Researcher: The target is a STAS/SEC14 domain-containing protein from an unclassified Hymenobacter, possibly just one domain of it. The site combines a strand at the start of its chain with a nearby helical surface.

Target sequence: MYNNWVGYQTYVGIVAGADACLFPLRDNRCAYLLNDNREVVGPWNHAVAWIVTDWAPRAAAQGLTHFANVVSSESMAAQSAEAMFLGIGARLQMRMFGAIEEAQAWLREAQRGVAS

Starting minibinder, 70 residues: MKIDIIQFRITNDHIDITLAKKKLSDPDKWYKREYTVYNDGSNEEFIDKVKEAFADFYKIVEEKEKKELQ

Backbone model:
Amino acid sequence: MYNNWVGYQTYVGIVAGADACLFPLRDNRCAYLLNDNREVVGPWNHAVAWIVTDWAPRAAAQGLTHFANVVSSESMAAQSAEAMFLGIGARLQMRMFGAIEEAQAWLREAQRGVAS
Amino acid sequence: MKIDIIQFRITNDHIDITLAKKKLSDPDKWYKREYTVYNDGSNEEFIDKVKEAFADFYKIVEEKEKKELQ
């Protein structure tokens, strides 16, 4: 599944968008999420605690295993994504990428290891 | 049924949803639909509208695939 986030992200908007992903991931038995933050403007640290403590446990419990984040280096959104990465721990494999092609390659490699 | 492509473009006030599935008769061709769902009410209402977009796509593809098998 591919998510492209655009512009400033409020807490309410992040909760709504993140929760909207859960049923498609579950219903399609998709363990892989490509999250593209390159068009995000400003920080979203205000949602990091919610993602780490509420959303990520629910996503992992339904079968999400790999979460690729594509970020623009030096952006405030990349700093928010780093805070999320540090908070997630071992619950699911989260990696940060500077290029979408690298993120896609990582997720394809993970999919080759699992019969669908 | 599994959808082959699920893409969200997420802004603070709406989601643009792209859904695609390969045709059974020709895997080089696609059933593809695009939806826009606005977040102008509660989060519950928003999630329900996203679910409705998926339900519409499942229904359309299921009907078309049934005709392919006739």
């Amino acid at each position: 599944m591919y998510n492209n986030w655009v512009g400033y992200q409020t807490y309410v908007g992040i909760v709504a968008g993140a929760d909207a992903c859960l049923f498609p991931l579950r219903d399609n038995r998709c363990a892989y999420l490509l999250n593209d933050n390159r068009e995000v403007v400003g920080p979203w640290n205000h949602a990091v605690a919610w993602i780490v403590t509420d959303w990520a446990p629910r996503a992992a419990a339904q079968g999400l295993t790999h979460f690729a984040n594509v970020v623009s280096s030096e952006s405030m959104a990349a700093q928010s994504a780093e805070a999320m990465f540090l908070g997630i721990g071992a619950r699911l494999q989260m990696r940060m990428f500077g290029a979408i092609e690298e993120a896609q390659a990582w997720l394809r490699e993970a999919q080759r290891g699992v019969a669908s | 049924m599994k959808i082959d492509i699920i893409q969200f473009r997420i802004t603070n006030d709406h989601i643009d949803i792209t859904l695609a599935k390969k045709k059974l008769s020709d895997p080089d061709k696609w059933y593809k639909r695009e939806y826009t769902v606005y977040n102008d009410g509660s989060n519950e209402e928003f999630i329900d509208k996203v679910k409705e977009a998926f339900a519409d796509f499942y229904k359309i593809v299921e009907e078309k695939e049934k005709k392919e098998l006739q």

Modeller: All structures and outcomes here come from computation, with no binding measured.

Researcher: The first step changes the binder's F to V at position 8 and I to M at position 10. These strand residues touch target M1, A20 and C21, and target N3 and W5, respectively. Tighter or looser?

Modeller: Looser, by prediction, so neither is kept. Both retain their backbone hydrogen bonds, and methionine adds target G17, but valine loses A20 and C21. It may be too short, though the pair prevents assigning blame.

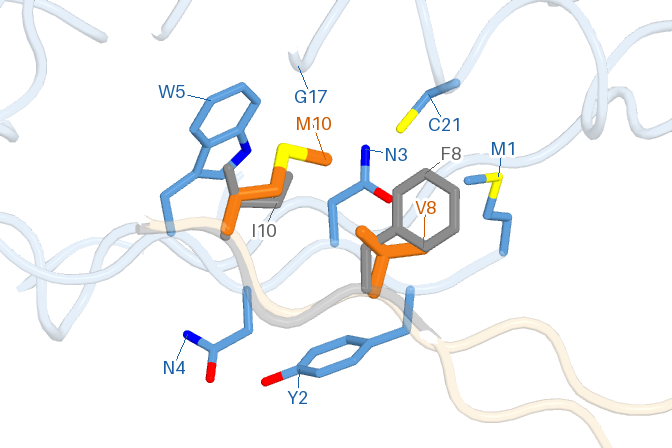
F to V at position 8 and I to M at position 10 near target M1, W5 and C21, with old side chains gray, new ones orange and target residues blue. Each close-up shows one of several predicted models, with close polar atoms joined by dashes; the text follows the consensus of the predictions, so the two can differ.

Researcher: How would you rate Q to W at position 7, which rests against target Y2?

Modeller: Most likely neutral in the prediction, and not kept. Tryptophan meets the same Y2, and its larger surface apparently adds little.

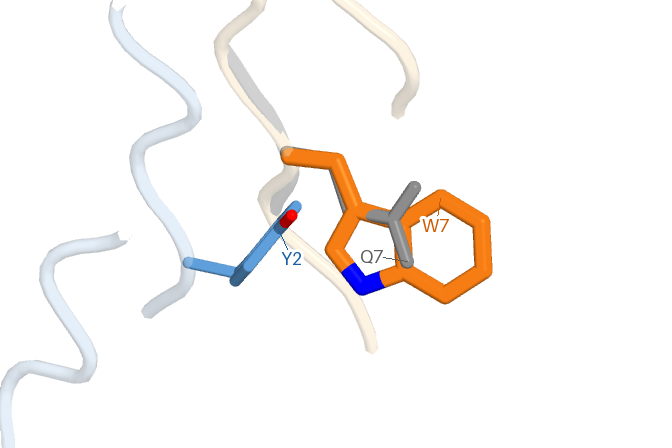
Q to W at position 7, with target Y2.

Researcher: H to R at position 14 replaces a second-strand residue with no steady target contact. More or less avid?

Modeller: About equally avid, as modelled, so the start stands. Arginine finds no lasting partner either.

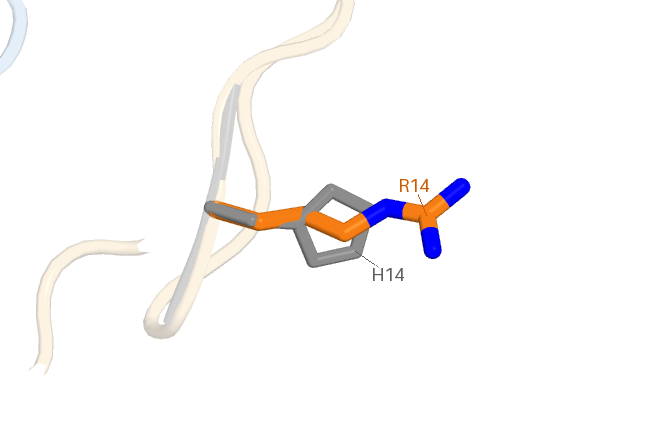
H to R at position 14, with no target residue close enough to draw.

Researcher: N to H at position 43 alters a helix residue touching target A16. Does binding tighten or loosen?

Modeller: It is predicted to tighten, making this the best design so far. Histidine lies against target V15 and D19 and hydrogen-bonds to D19. A ring offering both surface and a donor plausibly suits this hydrophobic and acidic patch.

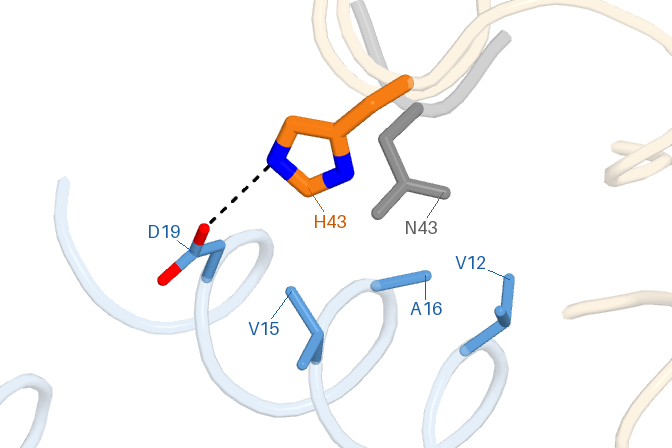
N to H at position 43, with target V15, A16 and D19.

Researcher: Rate I to V at position 3, I to P at position 6 and K to R at position 51. Binder I3's backbone bonds to target N28, I6 touches M1 and N28 and pairs with Y2, and K51 meets F23.

Modeller: Probably harmful, the prediction says, so all are dropped. Proline keeps its Y2 bond but loses N28, while arginine sits near the target's likewise positive R26. Poorer packing or repulsion could be responsible.

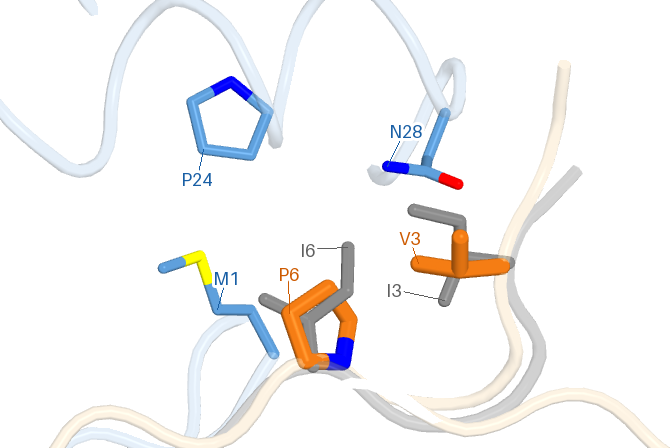
I to P at position 6 and I to V at position 3, with target M1, P24 and N28.

Researcher: What about F to W at position 8 with I to E at position 10? The phenylalanine now touches target M1, N3, A20 and C21, and the isoleucine N3, W5 and G17.

Modeller: Far less avid in the model, and discarded. The binder shifts: tryptophan takes over the backbone bonds to target N4 and V6, and glutamate moves to target T10. Extra bulk or a poorly accommodated charge may disfavor the original strand pairing.

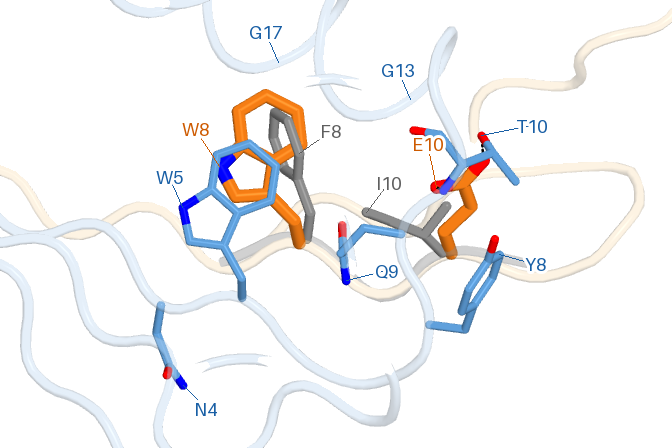
F to W at position 8 and I to E at position 10 near target N4, W5 and T10, with the old binder laid onto the new pose.

Researcher: Take Q to E at position 7, beside target Y2. Tighter or looser than the best design so far?

Modeller: Neither; predicted binding is similar, and glutamine stays. Glutamate still touches Y2, suggesting a tolerant position.

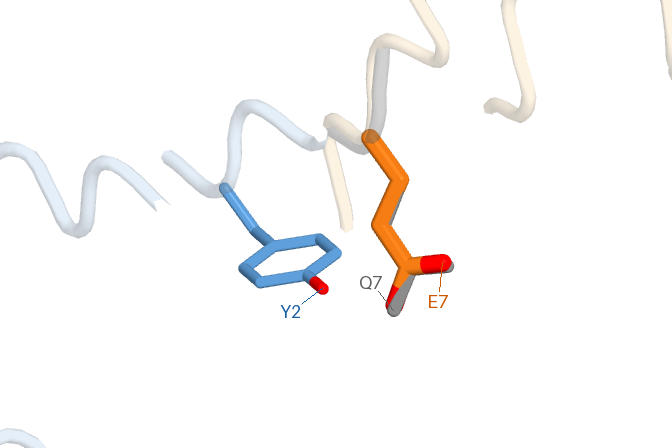
Q to E at position 7, with target Y2.

Researcher: Rate I to K at position 5, F to L at position 8 and N to G at position 12. Binder I5 has no steady contact, F8 sits among target M1, N3, A20 and C21, and N12 hydrogen-bonds to T10.

Modeller: Computed as likely harmful, so none survives. Lysine finds no partner, leucine misses A20, and glycine gives up T10. Either loss could matter.

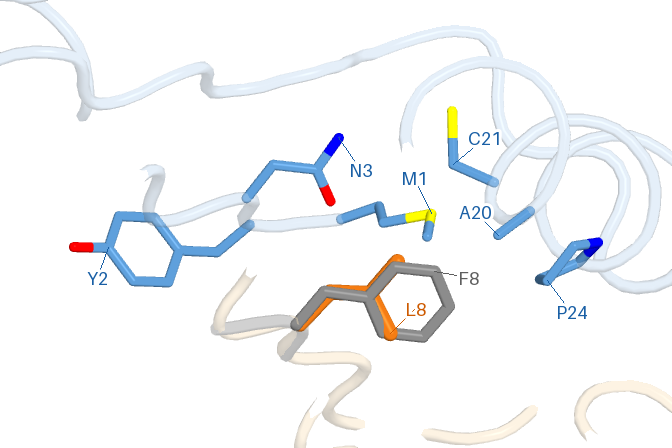
F to L at position 8, with target M1, A20 and C21.

Researcher: F to Y at position 54 adds a hydroxyl to a helix residue lying against target F23 and P24. More or less avid?

Modeller: Less avid, by prediction, so phenylalanine stays. Tyrosine keeps both neighbors, but binder V50 loses target F23 and binder I10 loses G17. The hydroxyl may unsettle the packing.

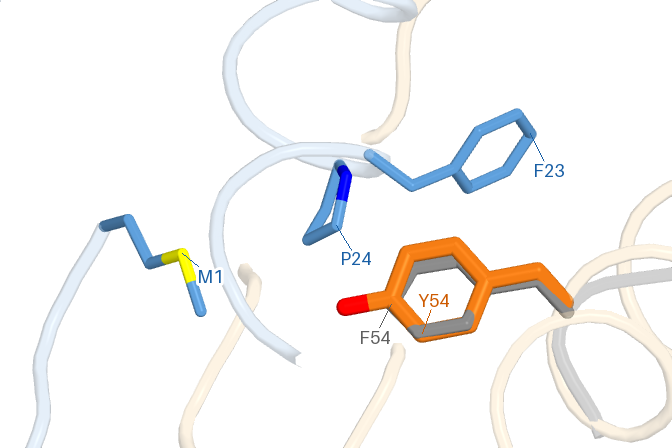
F to Y at position 54, with target F23 and P24.

Researcher: Now K to F at position 2, F to Y at position 8 and N to F at position 39. Binder loop residues K2 and N39 only graze the target, at N28 and R29 and at V12 and A16; F8 meets M1, N3, A20 and C21. Tighter or looser?

Modeller: Predicted tighter, and all three join the best design so far. Binder F2 settles against target N28 and R29, and F39 against G13 and A16. Tyrosine keeps the old contacts and hydrogen-bonds to A20's backbone. Together these seem to outweigh losing binder R9's salt bridge to target E39, but none earns separate credit.

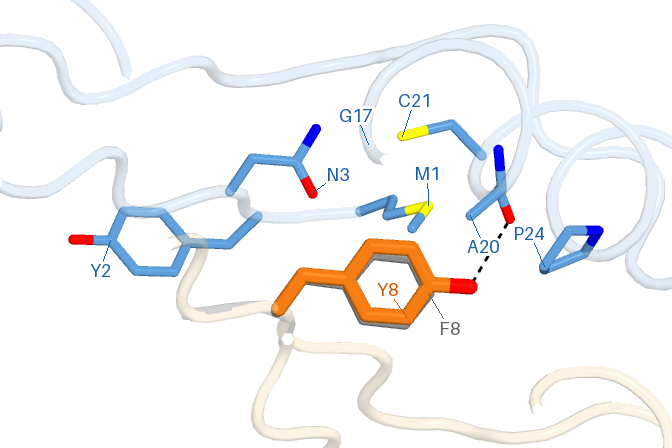
F to Y at position 8, with target M1, N3, A20 and C21.

Researcher: Rate Q to E at position 7, F to Y at position 54 and D to E at position 56. Binder Q7 touches target Y2, F54 touches F23 and P24, and D56 nothing steadily.

Modeller: Most likely harmful, as modelled, and not adopted. The glutamates gain nothing, and tyrosine only brushes F23 and P24. Its earlier showing makes it the main suspect.

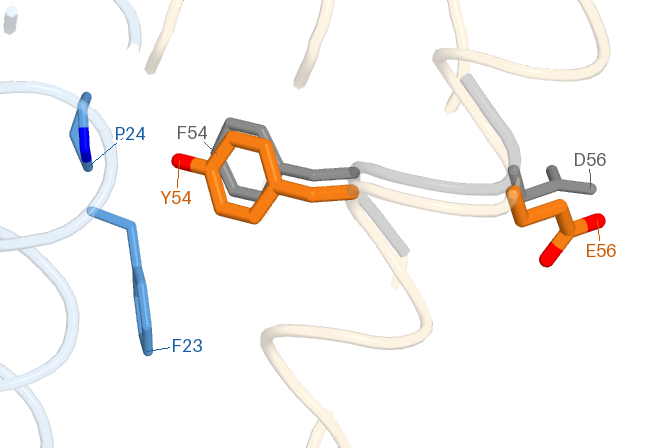
F to Y at position 54 and D to E at position 56, with target F23 and P24.

Researcher: Consider F to W at position 2, I to Q at position 6 and Y to P at position 8. Binder F2 touches target N28 and R29, while I6 and Y8 contact M1 and pair with the target strand. More or less avid?

Modeller: Far less avid by prediction, and rejected. The binder cannot be placed reliably, so there are no contacts to read. Proline lacks the backbone hydrogen that strand pairing uses, a plausible but unisolated cause.

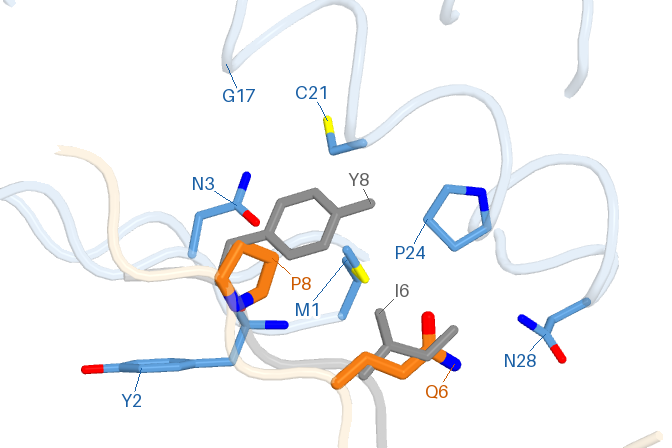
Y to P at position 8 and I to Q at position 6, with target M1, Y2 and C21.

Researcher: Y to T at position 8 comes alone, replacing the ring among target M1, N3, A20 and C21. Tighter or looser?

Modeller: Looser in the prediction, so tyrosine remains. Threonine preserves the strand pairing and hydrogen-bonds to target N3, but loses the ring's packing and its A20 bond. Reaching the target helix appears to matter.

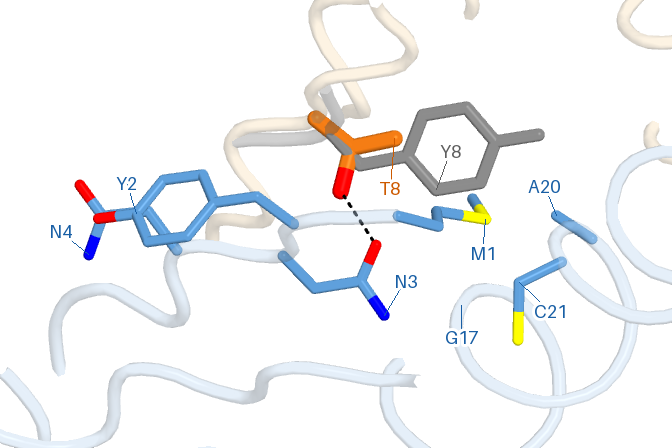
Y to T at position 8, with target N3, A20 and C21.

Researcher: Rate I to R at position 10, which touches target N3 and W5 and pairs with N4 and V6.

Modeller: Predicted to be harmful, most likely, and dropped. Arginine keeps the pairing and W5, loses N3, reaches target G17 and bonds to G13's backbone. Binder R9's salt bridge also returns. Perhaps burying a charge costs more than these gains repay.

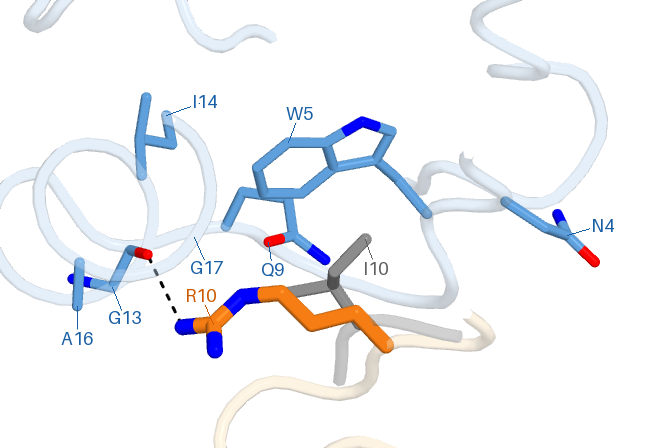
I to R at position 10, with target W5, G13 and G17.

Researcher: F to Y at position 54, against target F23 and P24, now comes alone on the updated design. More or less avid?

Modeller: Less avid again, as computed, so it is left out. Tyrosine keeps F23 but loses P24, and binder I47 loses target A20. This hydrophobic patch seems to prefer a ring without a hydroxyl.

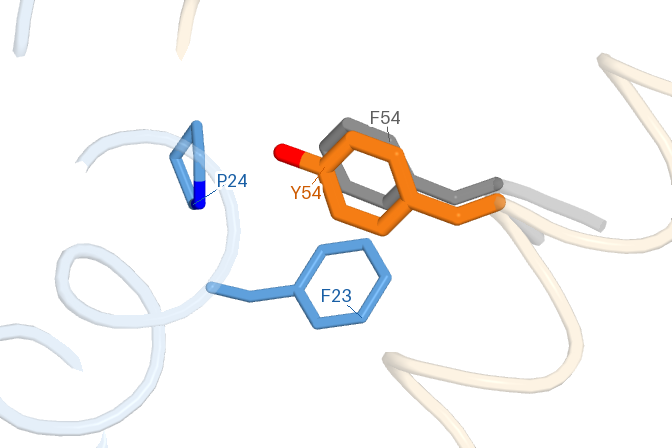
F to Y at position 54, with target F23 and P24.

Researcher: Take R to V at position 9, I to V at position 10 and V to L at position 50. These touch target V6, then N3 and W5, then A20 and F23. Tighter or looser?

Modeller: Predicted much looser, and none is kept. Binder V9 only skims the target, V10 trades N3 for G17, and I47 loses D19 and A20, though L50 keeps its neighbors. Shorter strand residues and a bulkier helix residue may fit badly together.

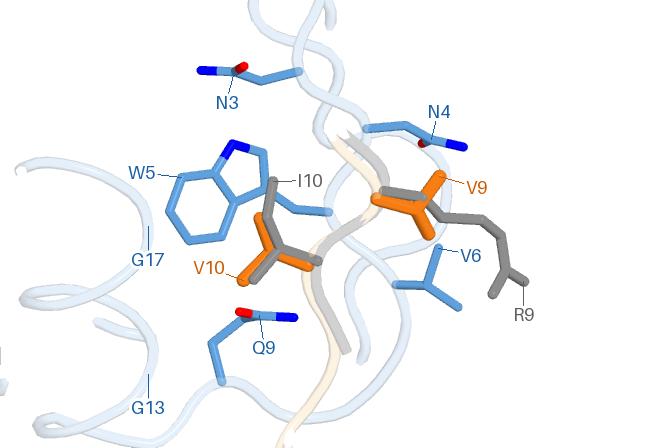
I to V at position 10 and R to V at position 9, with target N3, W5 and V6.

Researcher: Rate F to L at position 2, Y to F at position 8 and F to H at position 39. Binder F2 touches target N28 and R29, Y8 bonds to A20, and F39 covers G13 and A16.

Modeller: Likely harmful in the model, so all three are discarded. Leucine loses R29, phenylalanine the A20 hydrogen bond, and histidine G13. That supports the earlier trio as a group without ranking its members.

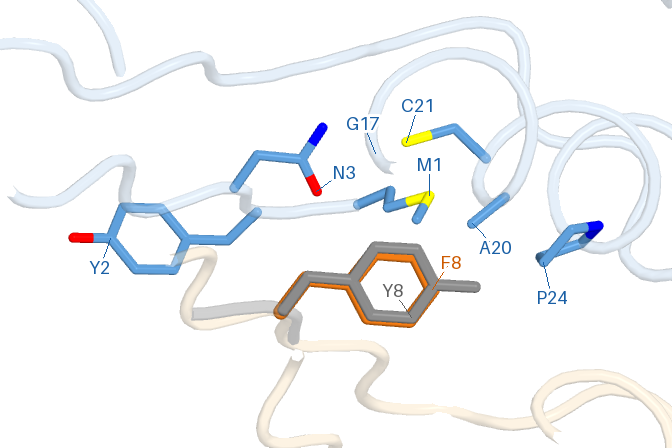
Y to F at position 8, with target M1, A20 and C21.

Researcher: What about M to S at position 1 with H to R at position 14? Binder M1 grazes target N28, and H14 has no steady partner. More or less avid?

Modeller: More avid, by prediction, and both enter the best design so far. Serine also just grazes N28 and arginine stays unengaged, so the contacts don't explain the gain. Arginine alone was neutral earlier, but serine is untested alone.

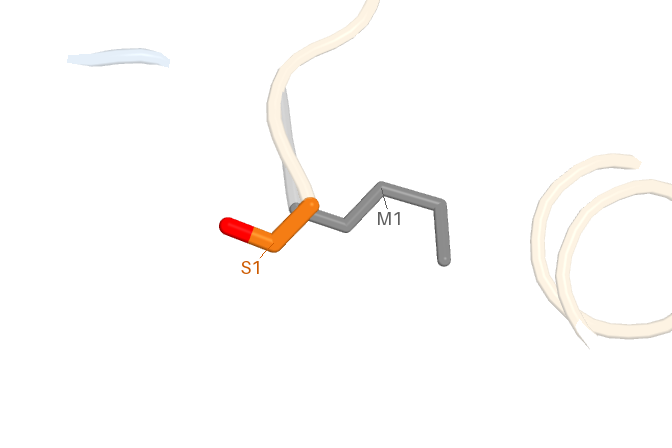
M to S at position 1, with no target residue close enough to draw.

Researcher: Consider I to Y at position 3, I to V at position 6 and F to K at position 54. Binder I3's backbone bonds to target N28, I6 touches M1 and pairs with Y2, and F54 covers F23 and P24. Tighter or looser?

Modeller: Much looser, as predicted, and not kept. Tyrosine and valine both reach target P24, but valine loses the Y2 pairing. Lysine abandons F23 and P24, forming a salt bridge with target D27 near the positive R26. Lost hydrophobic packing and backbone bonding probably outweigh that bridge.

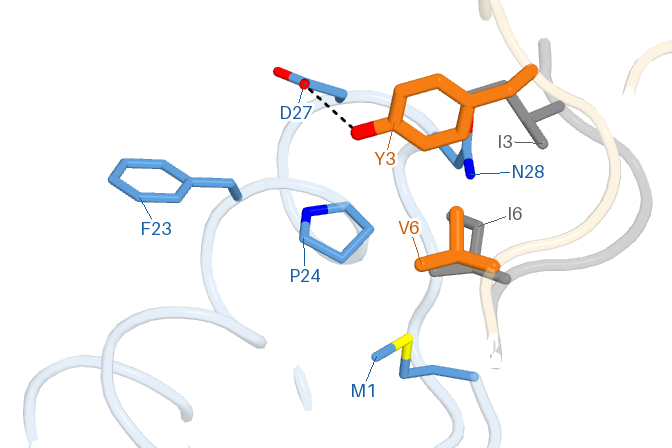
I to V at position 6 and I to Y at position 3, with target M1, P24 and N28.

Researcher: Which design is best overall?

Modeller: The one carrying S1, F2, Y8, R14, F39 and H43. Its interface is modelled confidently, and its predicted binding is far better than the start's.

Final sequence: SFIDIIQYRITNDRIDITLAKKKLSDPDKWYKREYTVYFDGSHEEFIDKVKEAFADFYKIVEEKEKKELQ

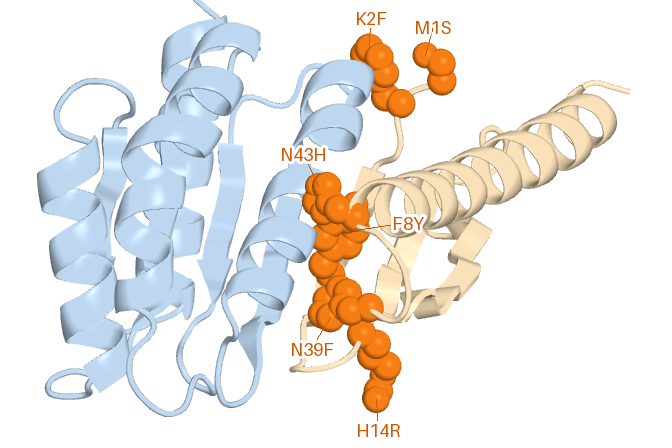
The final complex, with the target pale blue, the binder pale orange and side chains that differ from the start as orange spheres.

Researcher: What does this target want from a binder?

Modeller: The predictions favor a strand whose positions 6, 8 and 10 pair with target Y2, N4 and V6. Position 8 suits tyrosine or phenylalanine reaching target A20 and C21, and position 10 suits isoleucine against W5. Position 7 is tolerant, while binder R9's salt bridge to target E39 comes and goes without tracking the outcome.

Along the binder helix, they favor histidine at 43 beside target D19, hydrophobic residues at 46, 47 and 50, and phenylalanine at 54 against target F23 and P24. Loop phenylalanines at 2 and 39 are favored in company with Y8.

They argue against small side chains at 8, charge at 10 and tyrosine at 54. Proline in the pairing strand and lysine at 54 also look unfavorable, though only seen alongside other edits.